Student: Which surface of the target does this nanobody cover?

Tutor: A mostly helical face of bacterial large ribosomal subunit protein bL17, where hydrophobic side chains lie among positively charged ones. The complexes are modeled, so every structure and binding outcome here is a prediction, not a measurement.

Student: The target sequence is MRHLRTGKKLGRTSKHRIAMTRNLVTSLIDEERVRTTLAKAKEVRRHAERIITIGRKGTLHARRLAAAYLMTPASVKKLIETIGPRYKDRPGGYTRILRLPPRPGDAAPMAFLELVDRDDSREKARQERRQKKQEAQGEQKTAS

The starting nanobody, numbered sequentially and not by an antibody scheme, is EVQLVESGGGLVQAGGSLRLSCVASGIEVEYYVLAWYRQPPGNERDWVATISPERTFYADSVKGRFTVSRDNAKNTLYLQMNSLEPEDTATYYCWDFWNNIWGQGTLVTVSS

The first mutant is Y32K+A59L+N100S. In the binder, Tyr32 of CDR1 rests on target Ile18, Ala59 of CDR2 grazes Arg64, and Asn100 of CDR3 lies against Arg50. What happens?

Tutor: It is predicted to bind far worse than the starting design, our reference. No reliable pose emerges, so the blame cannot be divided among the replacements.

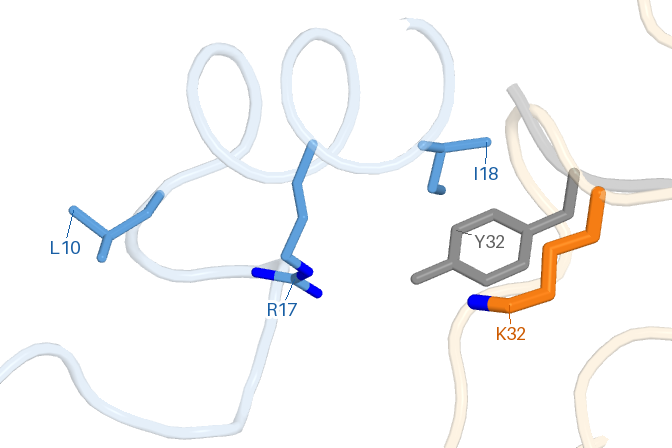
Y32K near target Leu10, Arg17 and Ile18, with the old side chain gray, the new one orange and target residues blue. Each close-up shows one of several predicted models, with close polar atoms joined by dashes; only those that persist from model to model count as bonds in the text.

Student: What about E54T? Binder Glu54, in CDR2, forms a salt bridge with target Arg22.

Tutor: That is expected to hurt, and the placement becomes uncertain. Threonine is short and neutral, so losing the charge pair is the likely cause.

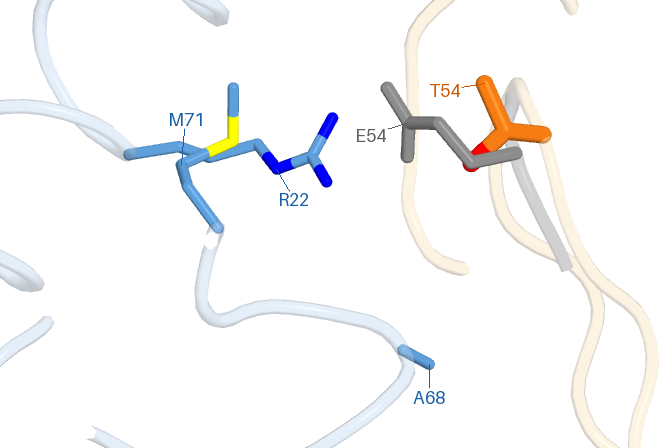
E54T with target Arg22, Ala68 and Met71.

Student: Next is E28D+T50V+A59Y. Glu28 in CDR1 brushes target Gly11 and Ser14, Thr50 in CDR2 sits against Leu65 and Ala68, and Ala59 grazes Arg64.

Tutor: This is a better predicted binder and becomes the reference. Neither Asp28 nor Tyr59 makes a lasting contact, and target Arg64 loses its bonds to binder Tyr58 and Asp60. Val50 keeps both partners. Trading a hydroxyl for a methyl plausibly suits that nonpolar patch, though the replacement is not tested alone.

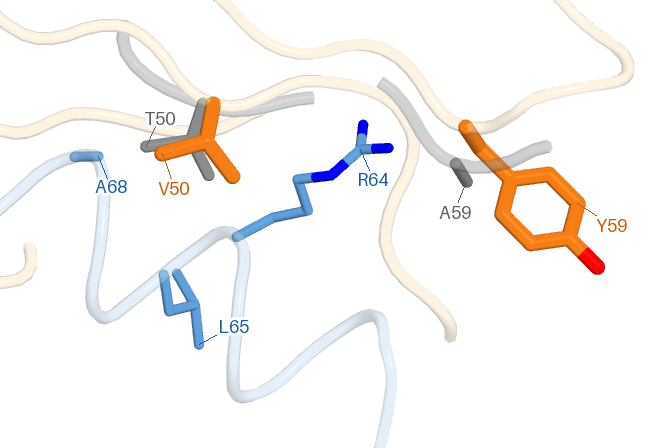
T50V and A59Y with target Arg64, Leu65 and Ala68.

Student: And V33E+S52T+F57Y? Val33 in CDR1 contacts target Ala68 and Tyr69. In CDR2, Ser52 hydrogen-bonds to the Ala68 backbone, and Phe57 covers Arg64, Ala67 and Ala68.

Tutor: Predicted binding is far worse, with no dependable arrangement of the chains. A charge at position 33 may fit poorly among nonpolar neighbors, but the other replacements could also crowd Ala68.

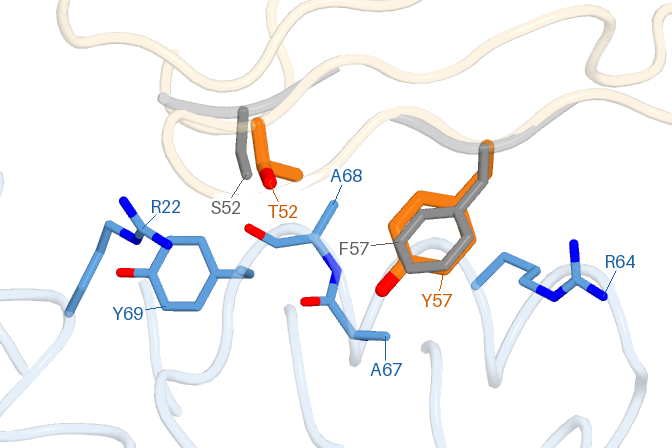
F57Y and S52T, laid onto the earlier pose, with target Arg64, Ala67, Ala68 and Tyr69.

Student: Y59A restores the original alanine, where the binder's tyrosine has no stable partner. Does that matter?

Tutor: It is expected to help, and this mutant becomes the reference. Ala59 only skims target Arg64, but that arginine regains its hydrogen bond to the Tyr58 backbone and its salt bridge with Asp60. Binder Trp95 also gains Arg50, while Val33 leaves Ala68. A small residue probably lets its neighbors settle around Arg64. Asp28 and Val50 carry forward.

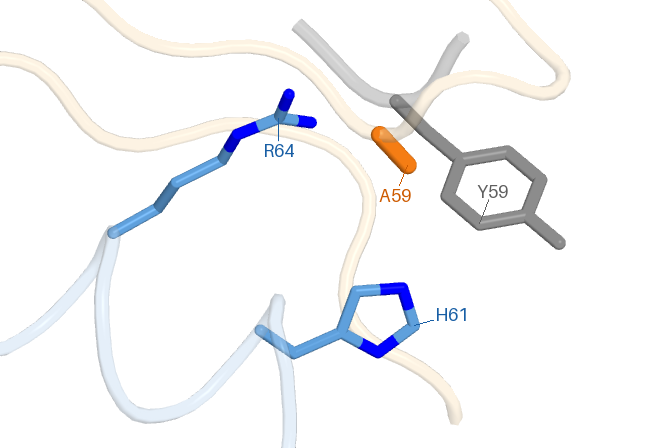
Y59A with target His61 and Arg64.

Student: What does F97I do? Phe97 in CDR3 nestles against target Arg50, Ile51, Ile54 and Tyr69, and its backbone hydrogen-bonds to Arg50.

Tutor: The mutant is predicted to bind worse. Ile97 keeps the backbone bond but loses the packing, and binder Trp98 gives up its bond to Arg46 while picking up Tyr69. Being hydrophobic is apparently not enough: the pocket seems to need the ring's reach.

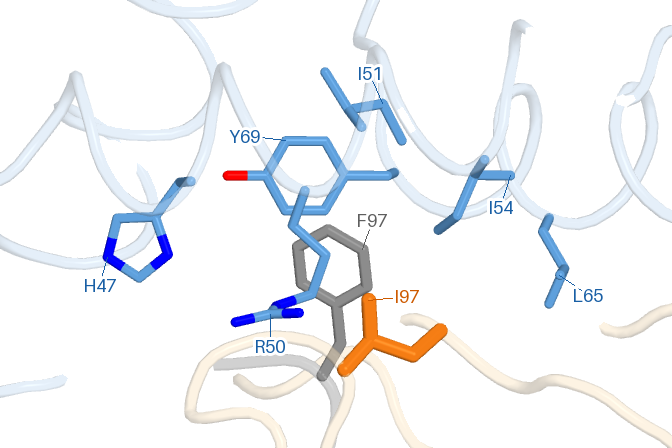
F97I with target Arg50, Ile51, Ile54 and Tyr69.

Student: Now Y31D+E54T+R55T. Tyr31 in CDR1 touches target Gly11 and Lys15, and Glu54 pairs with Arg22. Arg55 in CDR2 also sits near Arg22, and hydrogen-bonds to the backbones of Ala67 and Leu70.

Tutor: That is a far poorer predicted binder. Asp31 forms a salt bridge with Lys15, but Thr54 finds no regular partner and Thr55 hardly reaches Ala67 and Ala68. The lost CDR2 bonds probably outweigh the new charge pair, whose own value remains unknown.

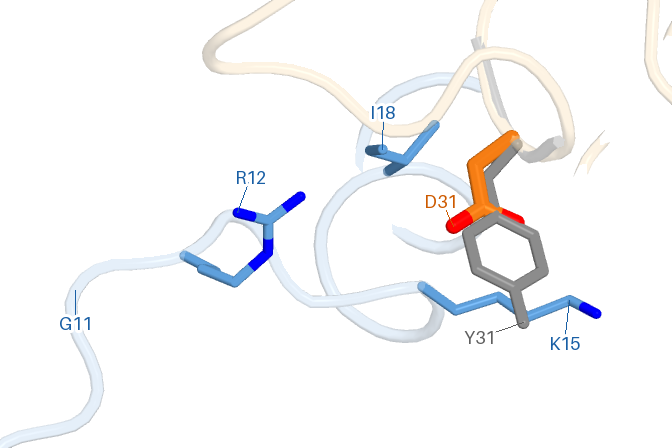
Y31D with target Gly11, Arg12, Lys15 and Ile18.

Student: How about Y32K alone, replacing the tyrosine on target Ile18?

Tutor: Predicted binding is about the same, so the reference stays. Lys32 still leans on Ile18, presumably through its hydrocarbon stem. This hints that the first mutant's trouble lies in its other replacements or their combination, although the background differs.

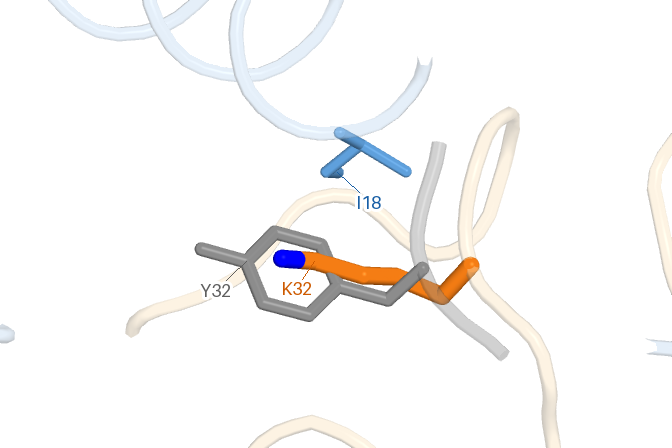
Y32K with target Ile18.

Student: Take V33A+R55S+W98Y. Val33 touches target Tyr69, and Arg55 holds the Ala67 and Leu70 backbones. Trp98 in CDR3 lies against Ile18, Thr21 and His47, with a backbone bond to Arg46.

Tutor: Together they are expected to hurt badly, and the model cannot place the binder with confidence. Serine is probably too short to keep the arginine's bonds, but no single replacement can be blamed.

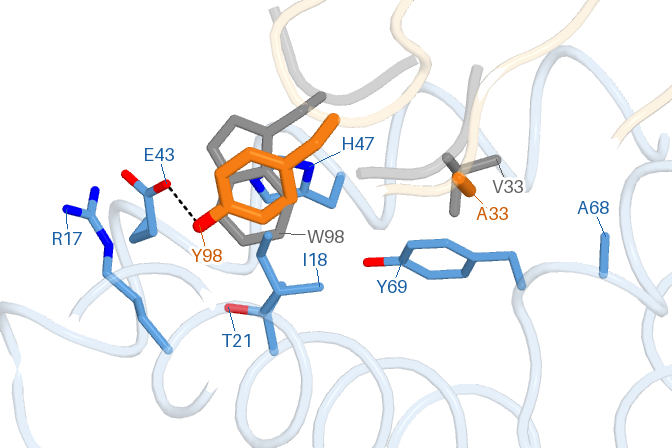
W98Y and V33A with target Ile18, Thr21, His47 and Tyr69.

Student: R55I alone removes those hydrogen bonds, but also a positive charge beside target Arg22. Which counts more?

Tutor: The mutant is predicted to bind far worse. Ile55 packs against Ala67 and Ala68, while binder Trp47, Val50 and Phe57 each lose a contact and gains appear elsewhere. Arginine's bonds to the backbone at the end of this target helix seem to matter more than any repulsion.

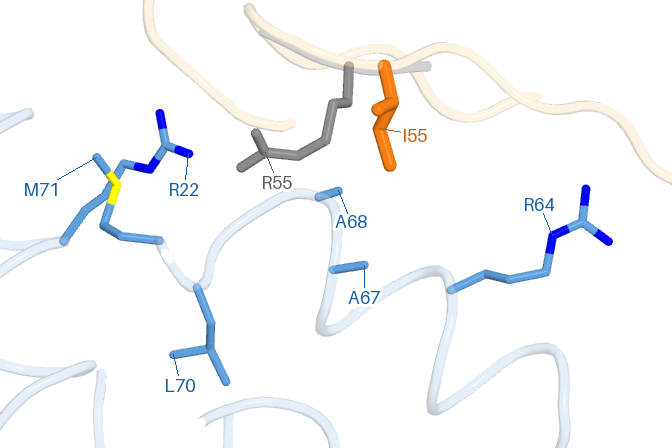
R55I with target Arg22, Ala67, Ala68 and Leu70.

Student: And W98S, which takes the large ring away from target Ile18, Thr21 and His47?

Tutor: It is predicted to bind better and becomes the reference. The ring's packing disappears and binder Tyr32 leaves Ile18, but the backbone at position 98 now hydrogen-bonds to His47 and Arg50 instead of Arg46. A small side chain may let CDR3 sit more comfortably against that helix.

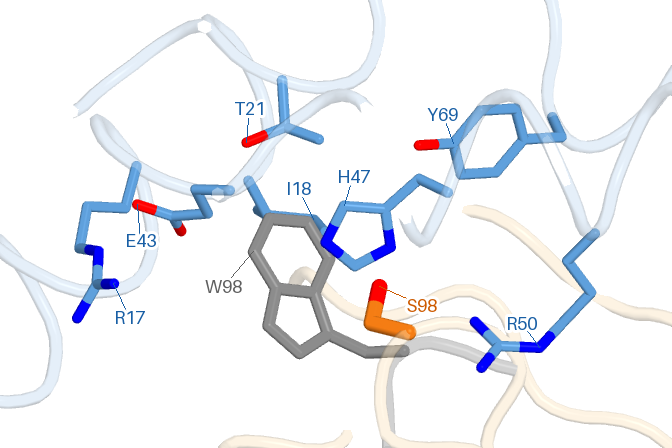
W98S with target Ile18, Thr21, His47 and Arg50.

Student: Then S52W+E54W+S98Y? Ser52 bonds to target Ala68, Glu54 to Arg22, and the Ser98 backbone to His47 and Arg50.

Tutor: This makes a much poorer predicted binder, without a trustworthy pose. Bulky rings may crowd these sites, and the salt bridge is no longer possible, but the effects cannot be separated.

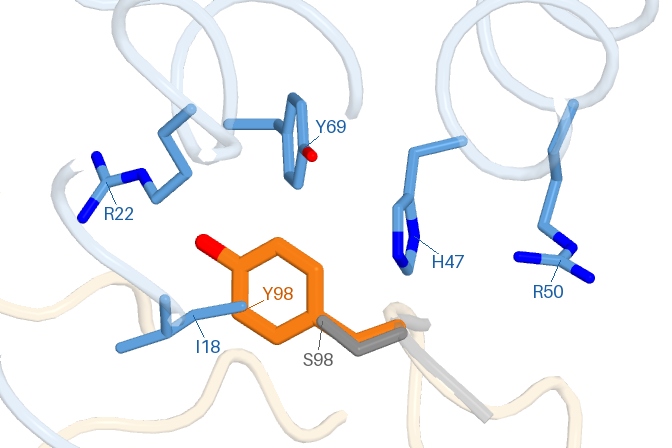
S98Y, laid onto the earlier pose, with target Ile18, His47, Arg50 and Tyr69.

Student: What about F57S, removing the ring that covers target Arg64, Ala67 and Ala68?

Tutor: It is expected to make little difference, and the reference keeps Phe57. Ser57 only grazes Arg64. Binder Arg55 loses its Leu70 bond, but moves away from Arg22 and onto Ala68, while Tyr32 and Phe97 gain contacts. These shifts may offset the missing ring.

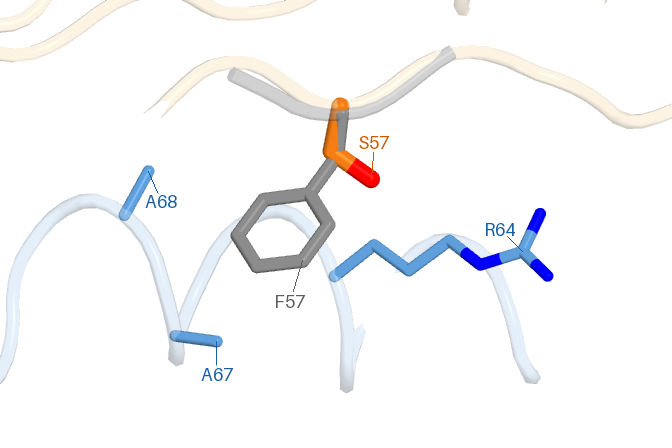
F57S with target Arg64, Ala67 and Ala68.

Student: And N100M, where the binder's asparagine lies against target Arg50?

Tutor: That is expected to hurt. Met100 still touches Arg50, but binder Phe97 loses its backbone bond to that arginine. Asparagine may help hold the loop in shape for this bond.

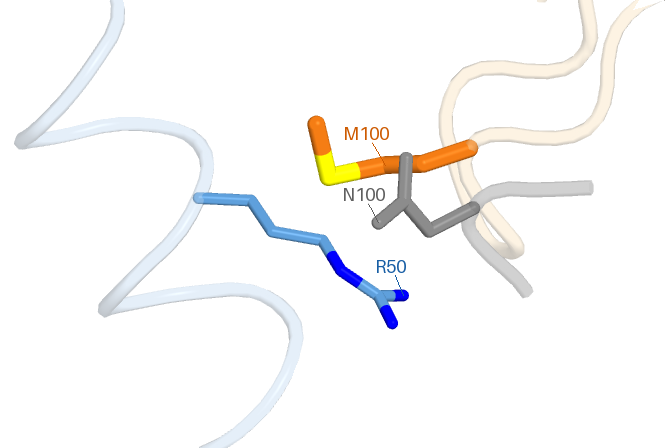
N100M with target Arg50.

Student: Consider Y32F+S98Q+N100T. Tyr32 now hydrogen-bonds to target Ser14, Ser98 bonds to His47 and Arg50, and Asn100 touches Arg50.

Tutor: It is predicted to bind worse. Phe32, lacking the hydroxyl, rests on Ile18. Gln98 keeps the Arg50 bond but merely packs against His47. Thr100 still touches Arg50, yet binder Trp95 loses that contact and Phe97 again loses its bond. This fits a role for Asn100 without isolating it.

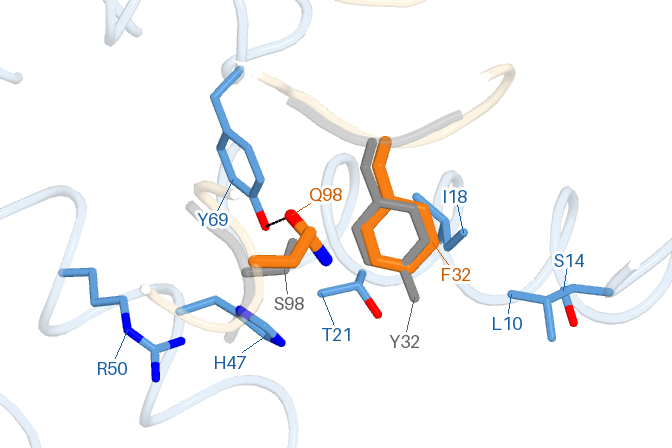
S98Q and Y32F with target Ser14, Ile18, His47 and Arg50.

Student: Which design is best overall?

Tutor: The one carrying E28D+T50V+W98S, which is predicted to bind far better than the start, with a confidently modeled interface: EVQLVESGGGLVQAGGSLRLSCVASGIDVEYYVLAWYRQPPGNERDWVAVISPERTFYADSVKGRFTVSRDNAKNTLYLQMNSLEPEDTATYYCWDFSNNIWGQGTLVTVSS

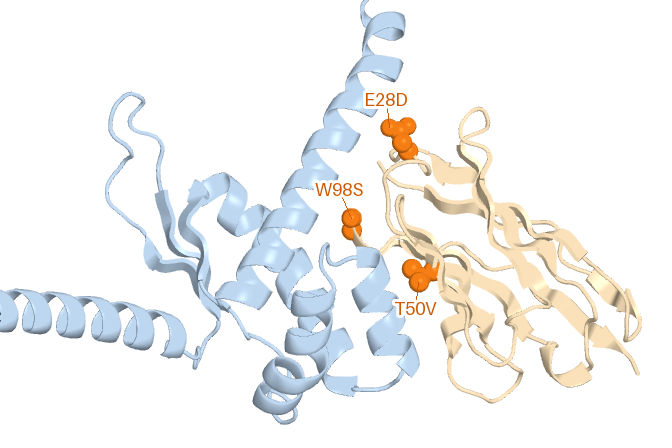
The final complex, with the target pale blue, the binder pale orange and the side chains that differ from the start as orange spheres.

Student: So what does this target want from a binder?

Tutor: In CDR3, the predictions favor an aromatic Phe97 in the pocket by target Ile51, Ile54 and Tyr69, a small Ser98, and Asn100, an arrangement that bonds the binder's backbone to His47 and Arg50. In CDR2, they favor an acidic Glu54 facing Arg22 and a long hydrogen-bond donor, Arg55, reaching the Ala67 and Leu70 backbones. A small Ala59 goes with Tyr58 and Asp60 gripping Arg64. Nonpolar Val50 plausibly suits Leu65 and Ala68, although its benefit is not separated from that of Asp28.

Positions 32 and 57 each tolerate a very different side chain. The predictions argue against bulk at 59 or 98, losing the ring at 97, methionine at 100, and giving up the polar bonds at 54 and 55.